# Varying a nanobody against a bacterial helix-turn-helix protein

The target is a bacterial HTH cro/C1-type domain-containing protein.

Target sequence: MIPKRLRIARELADMSQEDLAAAAGVSEETGSSRISHYEHGRHRPKFELVCQLARVLNVPEGYFYTLDDSFAEAMLKLYAGEIVQWKKPVSEPS

Starting nanobody, numbered sequentially along the chain: EVQLVESGGGVVQPGGSLRLSCAASGFTLSKNPMYWYRQAAGIERELIARIRVSGKTEYVDSVKGRFTISRDNSENTMYLQMNSLRAEDTGLYYCAKKRLPTTSLEGYIWGQGTLVTVSS

Co-folded model of the target and the binder:
Amino acid sequence: MIPKRLRIARELADMSQEDLAAAAGVSEETGSSRISHYEHGRHRPKFELVCQLARVLNVPEGYFYTLDDSFAEAMLKLYAGEIVQWKKPVSEPS
Amino acid sequence: EVQLVESGGGVVQPGGSLRLSCAASGFTLSKNPMYWYRQAAGIERELIARIRVSGKTEYVDSVKGRFTISRDNSENTMYLQMNSLRAEDTGLYYCAKKRLPTTSLEGYIWGQGTLVTVSS
């Protein structure tokens, strides 16, 4: 999981790290520090937790694994039902 | 289906009080940040209060100390207690939640609004 994707999605959802931990059912005693560690790349959440975080934040799971910033943004727009005309910067058709 | 229904609006004299309710269905209110907005005639909707998942509340300066947001998780309902009402508080009051991870008001779910009139 790419750490900045978790932070960006959480901020767009208007949640603190504590809020996200509570909503995702992460332990209250360690929950906000665990979210902080995921966002700083100190720990990697198991895929089952990534799926739960995706559902709480209403993003596709693949968003958390997309390095390209513009494509990650396009994924969120498509997931929201917007019309997206994204072109790959290094290999355009014709 | 996600729905929000506001109630409790009415006509009140300056200095009076009203308690607004926002009944939520289709989601767990306590697991979402929730918002109160108001809209005076000819003006865009303005955020007035927010309650976080943790229960922490935040208010704009114009209502701080006069308005109190709360929730009853067993009833899946949010409240806005409005005290010391002023003529400038007149408007439509909406509760809202984000449907999408967004900063745009288009990505919110809104109730129908409840009218508050503070008569001078």

All structures shown or described, and all gains, losses and ties, are computed rather than measured.

## 1. Y35N and P101L

The binder's Tyr35, in CDR1, touches and hydrogen-bonds to target Asp14, while Pro101, in CDR3, rests against target Leu12 and Val59. The variant ranks worse than the start, which remains the working design. Its binding pose is uncertain, and either mutation could be responsible.

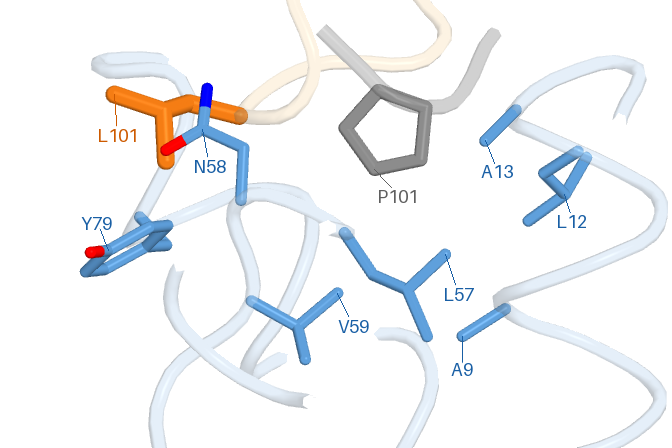
P101L overlaid on the earlier pose near target Leu12 and Val59, with the old side chain gray, the new one orange and target residues blue. Throughout, dashed lines are the polar contacts of just the one model drawn; the text counts only contacts that most of the models share.

## 2. V53L and R99S

Val53 in CDR2 contacts target Asp19, and Arg99 in CDR3 makes a backbone hydrogen bond to target Asn58. Together these mutations are predicted to impair binding, and both are dropped. No reliable pose emerges to explain why.

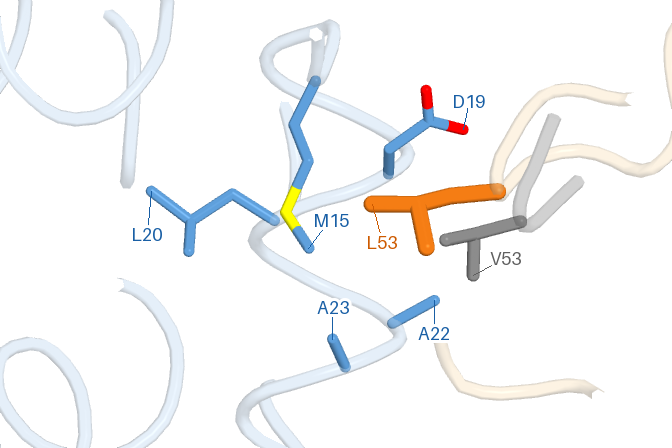
V53L overlaid on the earlier pose, near target Asp19, Ala22 and Ala23.

## 3. L100D

Leu100 in CDR3 lies against target Ala80. With aspartate there, the variant scores below the working design and is discarded. Its contacts are uncertain, but a charge is probably costly beside alanine's nonpolar methyl group.

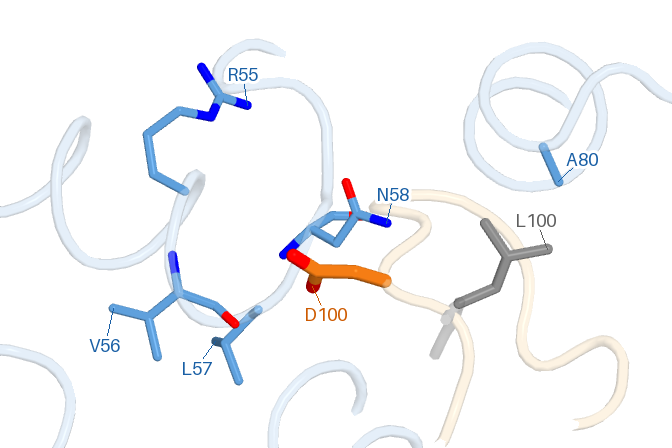
L100D overlaid on the earlier pose, near target Leu57 and Ala80.

## 4. K98D

Lys98 in CDR3 hydrogen-bonds to the backbone of target Leu12 and touches Ala13 and Asp14. The charge reversal is expected to give a weaker binder, so lysine stays. Although the pose is unresolved, aspartate cannot donate a side-chain hydrogen bond and may repel target Asp14.

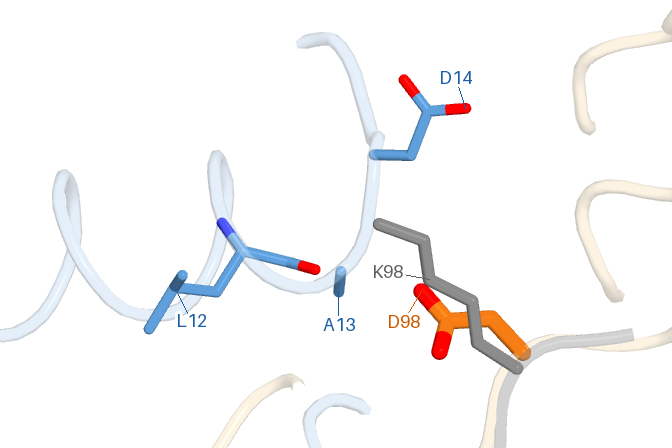
K98D overlaid on the earlier pose, beside target Leu12, Ala13 and Asp14.

## 5. P33I

Pro33 in CDR1 touches target Met15. The variant ranks about level with the working design and is not adopted. Isoleucine reaches target Asp14 as well as Met15, but binder Arg50 loses its packing against Asp14, perhaps cancelling the gain.

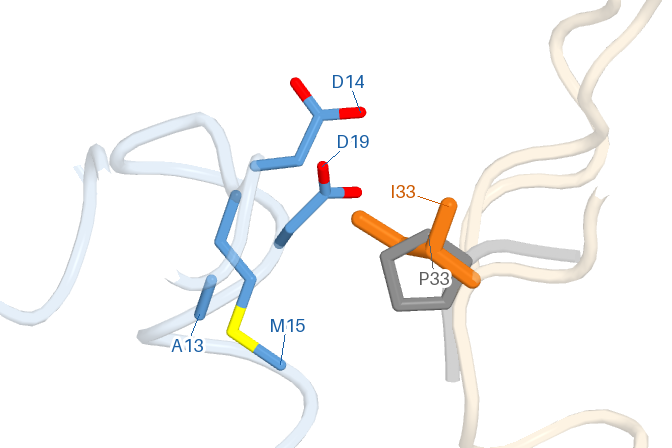
P33I beside target Asp14 and Met15.

## 6. R99L

Binder Arg99 holds target Asn58 through a backbone hydrogen bond. Leucine is predicted to improve binding and enters the working design. The bond survives, and binder Pro101 gains contact with target Leu76, suggesting that the loop settles more favorably.

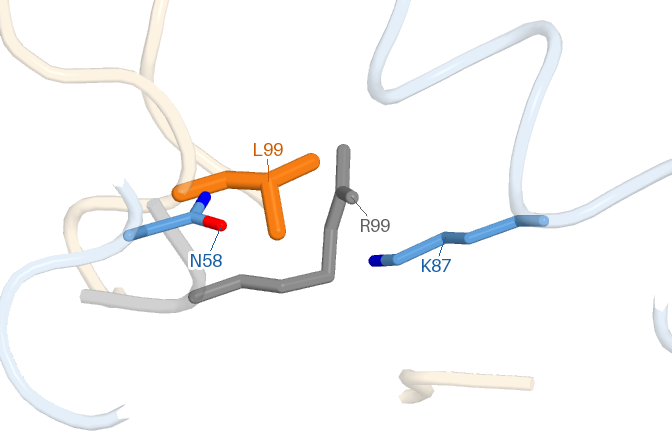
R99L with target Asn58 and Lys87.

## 7. V53I and S54E

Both CDR2 residues meet target Asp19, Val53 through packing and Ser54 through a backbone hydrogen bond. The pair ranks far worse and is rejected. No dependable pose is found. Glutamate may repel Asp19, but the bulkier isoleucine could also contribute.

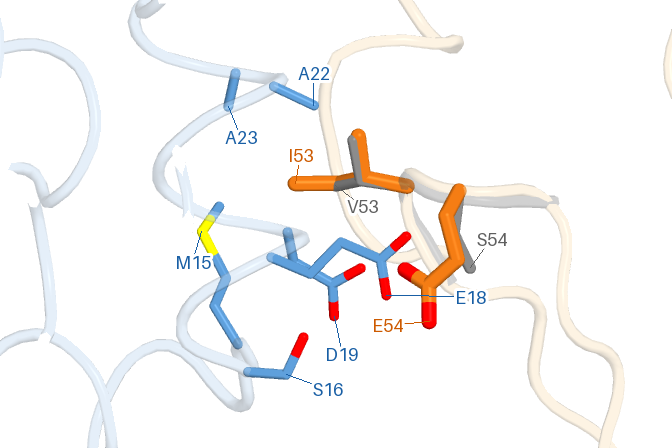
V53I and S54E overlaid on the earlier pose, near target Glu18 and Asp19.

## 8. P33V and L100G

Binder Pro33 contacts target Met15, and binder Leu100 contacts target Ala80. Predicted binding is essentially unchanged, so the working design stands. Both new residues only graze the target. Binder Arg52 gains a salt bridge and hydrogen bond to target Asp14, and binder Val53 a backbone hydrogen bond to target Asp19. These may offset lost packing, including that of binder Arg50 and Lys98 against Asp14.

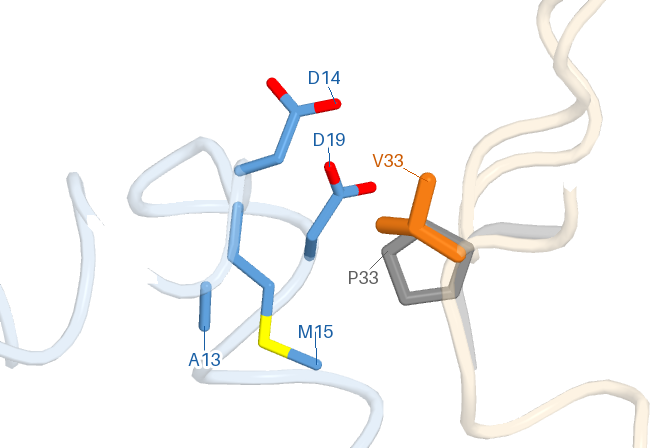
P33V near target Ala13, Asp14, Met15 and Asp19.

## 9. S54T and K98H

Binder Ser54 hydrogen-bonds to target Asp19, and binder Lys98 to the backbone of target Leu12. These mutations are predicted to diminish binding, and neither is kept. The nanobody sits differently: Thr54 has no consistent partner, while His98 touches target Leu12 and hydrogen-bonds to Asp14. Losing the original bonds may outweigh this new one.

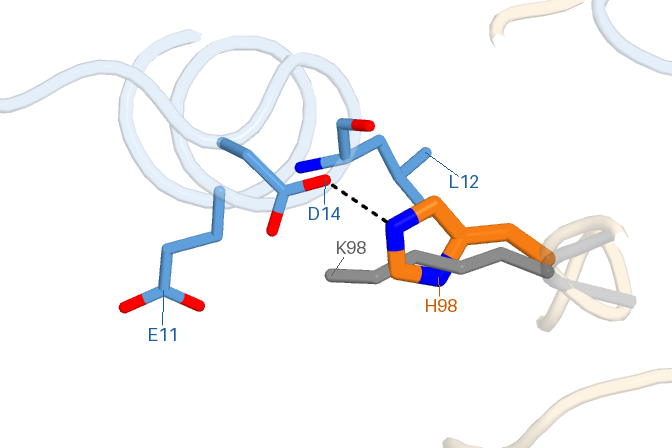
K98H near target Leu12 and Asp14, with the old binder overlaid on the new pose.

## 10. L100V

Binder Leu100, against target Ala80, becomes a shorter, beta-branched valine. This variant scores above the working design and replaces it. Valine retains the Ala80 contact, while binder Pro101 gains target Ala9 and binder Lys98 loses its packing with target Asp14. A compact nonpolar side chain may fit CDR3 more snugly while preserving packing that glycine cannot supply.

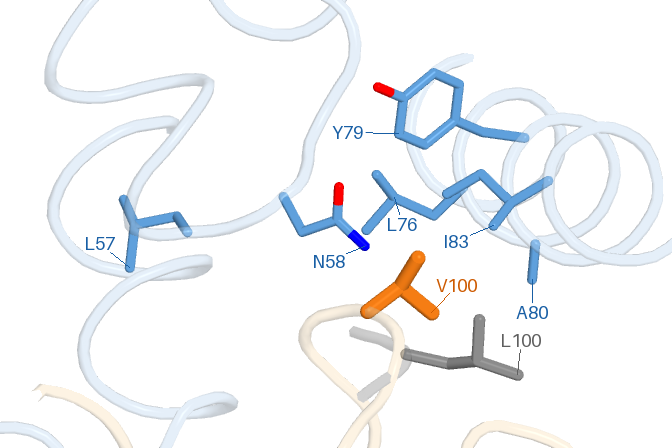
L100V among target Leu76, Tyr79, Ala80 and Ile83.

## 11. S54I

The binder's small, polar Ser54 makes a backbone hydrogen bond to target Asp19. The isoleucine variant is expected to be a much weaker binder and is set aside. The pose changes, leaving Ile54 without a stable contact. The added bulk may be hard to accommodate in this sequence context.

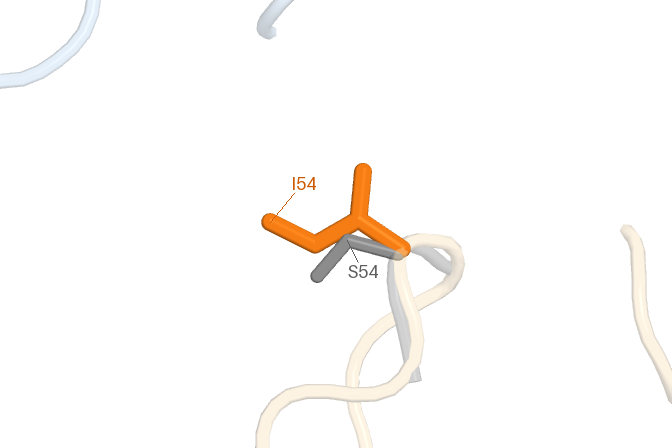
S54I with the old binder overlaid on the new pose and no target residue close enough to draw.

## 12. L99R

In the working design, Leu99 touches target Ala80 and Ile83 besides its backbone bond to Asn58. Restoring arginine ranks worse, so leucine remains. Arginine keeps that bond and adds one to the Ala80 backbone, but loses the nonpolar packing, which appears to be worth more.

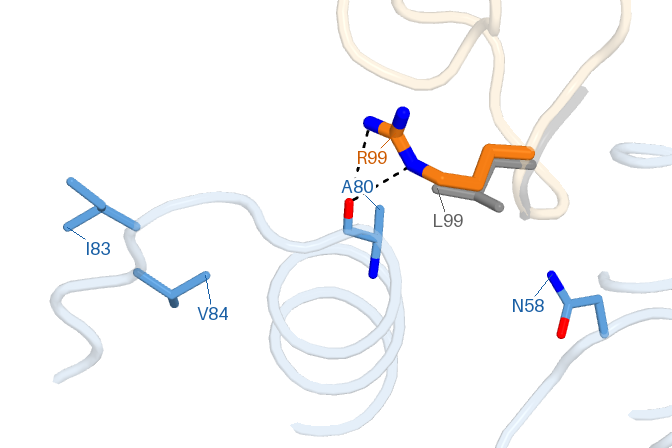
L99R near target Asn58, Ala80 and Ile83.

## 13. P101K

Binder Pro101 now nestles among target Ala9, Leu12, Val59 and Leu76. Lysine is predicted to impair binding and is not retained. In an altered pose, it merely brushes target Ile8 and Glu73. A flexible, charged chain probably suits the hydrophobic patch less well than proline's rigid ring.

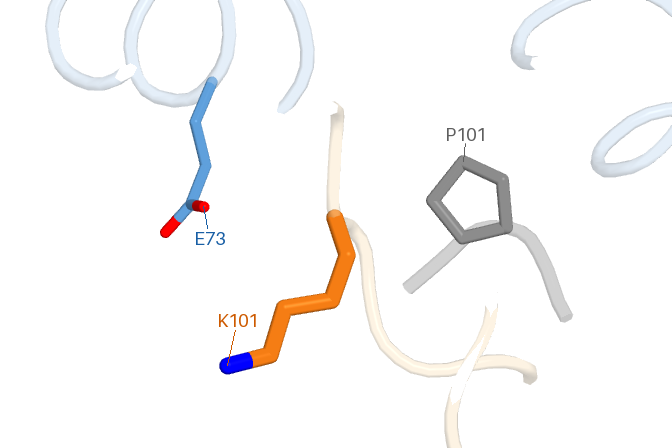
P101K near target Glu73, with the old binder overlaid on the new pose.

## 14. K98L

Binder Lys98 still hydrogen-bonds to the backbone of target Leu12 and touches Ala13. Leucine scores far below the working design, which keeps lysine. The variant cannot be placed reliably. Leucine has no side-chain donor, and the aspartate and histidine variants are also consistent with a need for lysine's reach and charged tip.

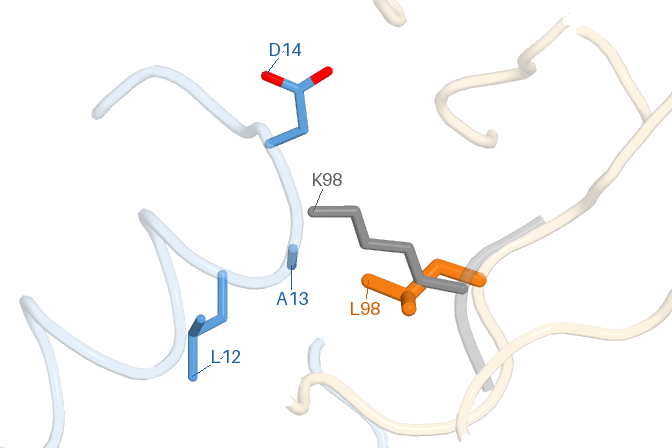
K98L beside target Leu12, Ala13 and Asp14.

## 15. Y35K and V53I

Binder Tyr35 hydrogen-bonds to target Asp14, and binder Val53 leans on target Asp19. The combination is predicted to diminish binding sharply and is dropped. With the pose uncertain, the cause could be the lost tyrosine contacts, crowding at position 53, or both.

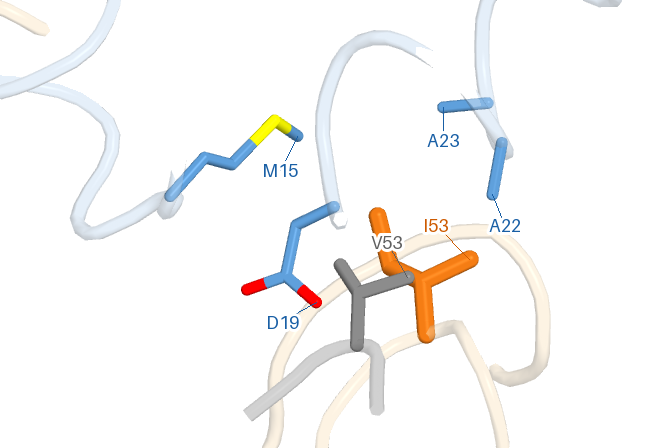
V53I near target Asp19, Ala22 and Ala23.

## 16. P33V and S54I

Binder Pro33 touches target Met15, while binder Ser54 makes its backbone bond to target Asp19. This pair is predicted to boost binding, and both mutations join the working design.

Val33 only skims the target, but Ile54 keeps the backbone bond and lies against target Glu18 and Asp19. Binder Arg52 gains packing with Asp19, and binder Val53 adds a backbone bond to it and contact with target Ala23. Since S54I alone ranks far worse, replacing proline may let the loops adjust to isoleucine. A mutation's effect can depend on its companions.

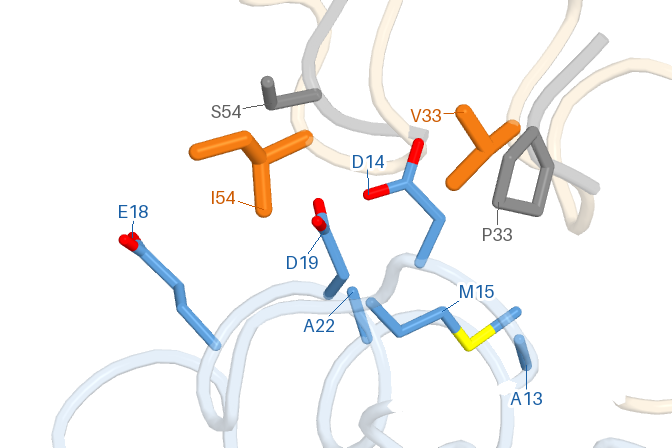
S54I and P33V with target Met15, Glu18 and Asp19.

## 17. V33Y and I54Y

Binder Val33 lightly contacts target Ala13, Asp14 and Met15, and binder Ile54 rests on target Glu18 and Asp19. With two tyrosines, the variant ranks far worse and is rejected. The nanobody shifts: Tyr33 meets target Leu12 and Ala13 and hydrogen-bonds to the Leu57 backbone, while Tyr54 bonds to the backbone of target Arg55. One or both rings may be too large for the earlier arrangement.

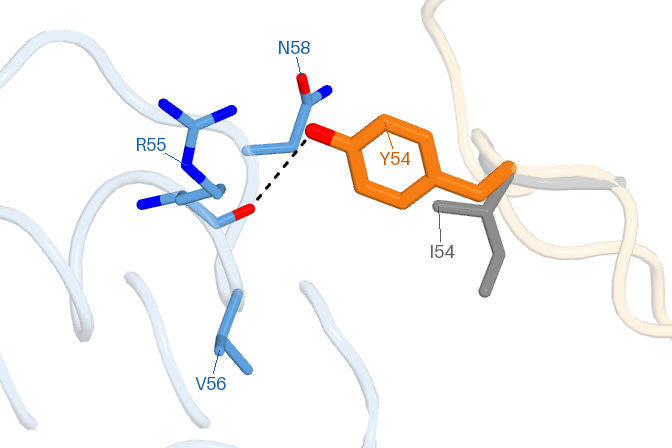
I54Y near target Arg55, Val56 and Asn58, with the old binder overlaid on the new pose.

## What the predictions favor

The best design is variant 16, carrying P33V, S54I, R99L and L100V. It ranks far better than the start, and its interface is modelled with confidence.

Final sequence: EVQLVESGGGVVQPGGSLRLSCAASGFTLSKNVMYWYRQAAGIERELIARIRVIGKTEYVDSVKGRFTISRDNSENTMYLQMNSLRAEDTGLYYCAKKLVPTTSLEGYIWGQGTLVTVSS

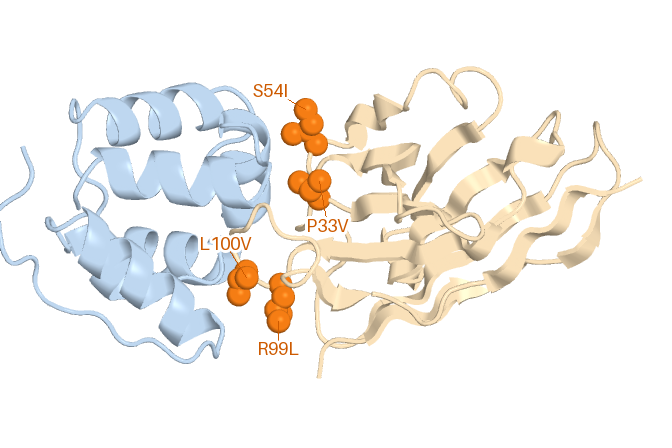
The final complex, with the target pale blue, the binder pale orange and side chains that differ from the start as orange spheres.

Opposite the target's acidic residues, the favored design keeps hydrogen-bond donors and positive charge: binder Tyr35 and Arg50 engage target Asp14, and binder Arg52 forms a salt bridge with target Asp19. Binder Lys98 and Thr102 hold the backbone of target Leu12.

Between those two CDR3 residues, the predictions favor nonpolar side chains: leucine at 99, with its backbone bond to target Asn58, valine at 100 against target Ala80, and proline at 101 against target Leu12, Leu57 and Val59. In CDR2, Val53 and Ile54 cover the target helix around Asp19, though Ile54 is favored only alongside binder Val33.

The predictions argue against replacing Lys98 or placing charge at binder positions 99 to 101. On the less direct evidence of paired mutations, they also discourage losing Tyr35, enlarging Val53, putting an acid at 54, or installing tyrosines at both 33 and 54.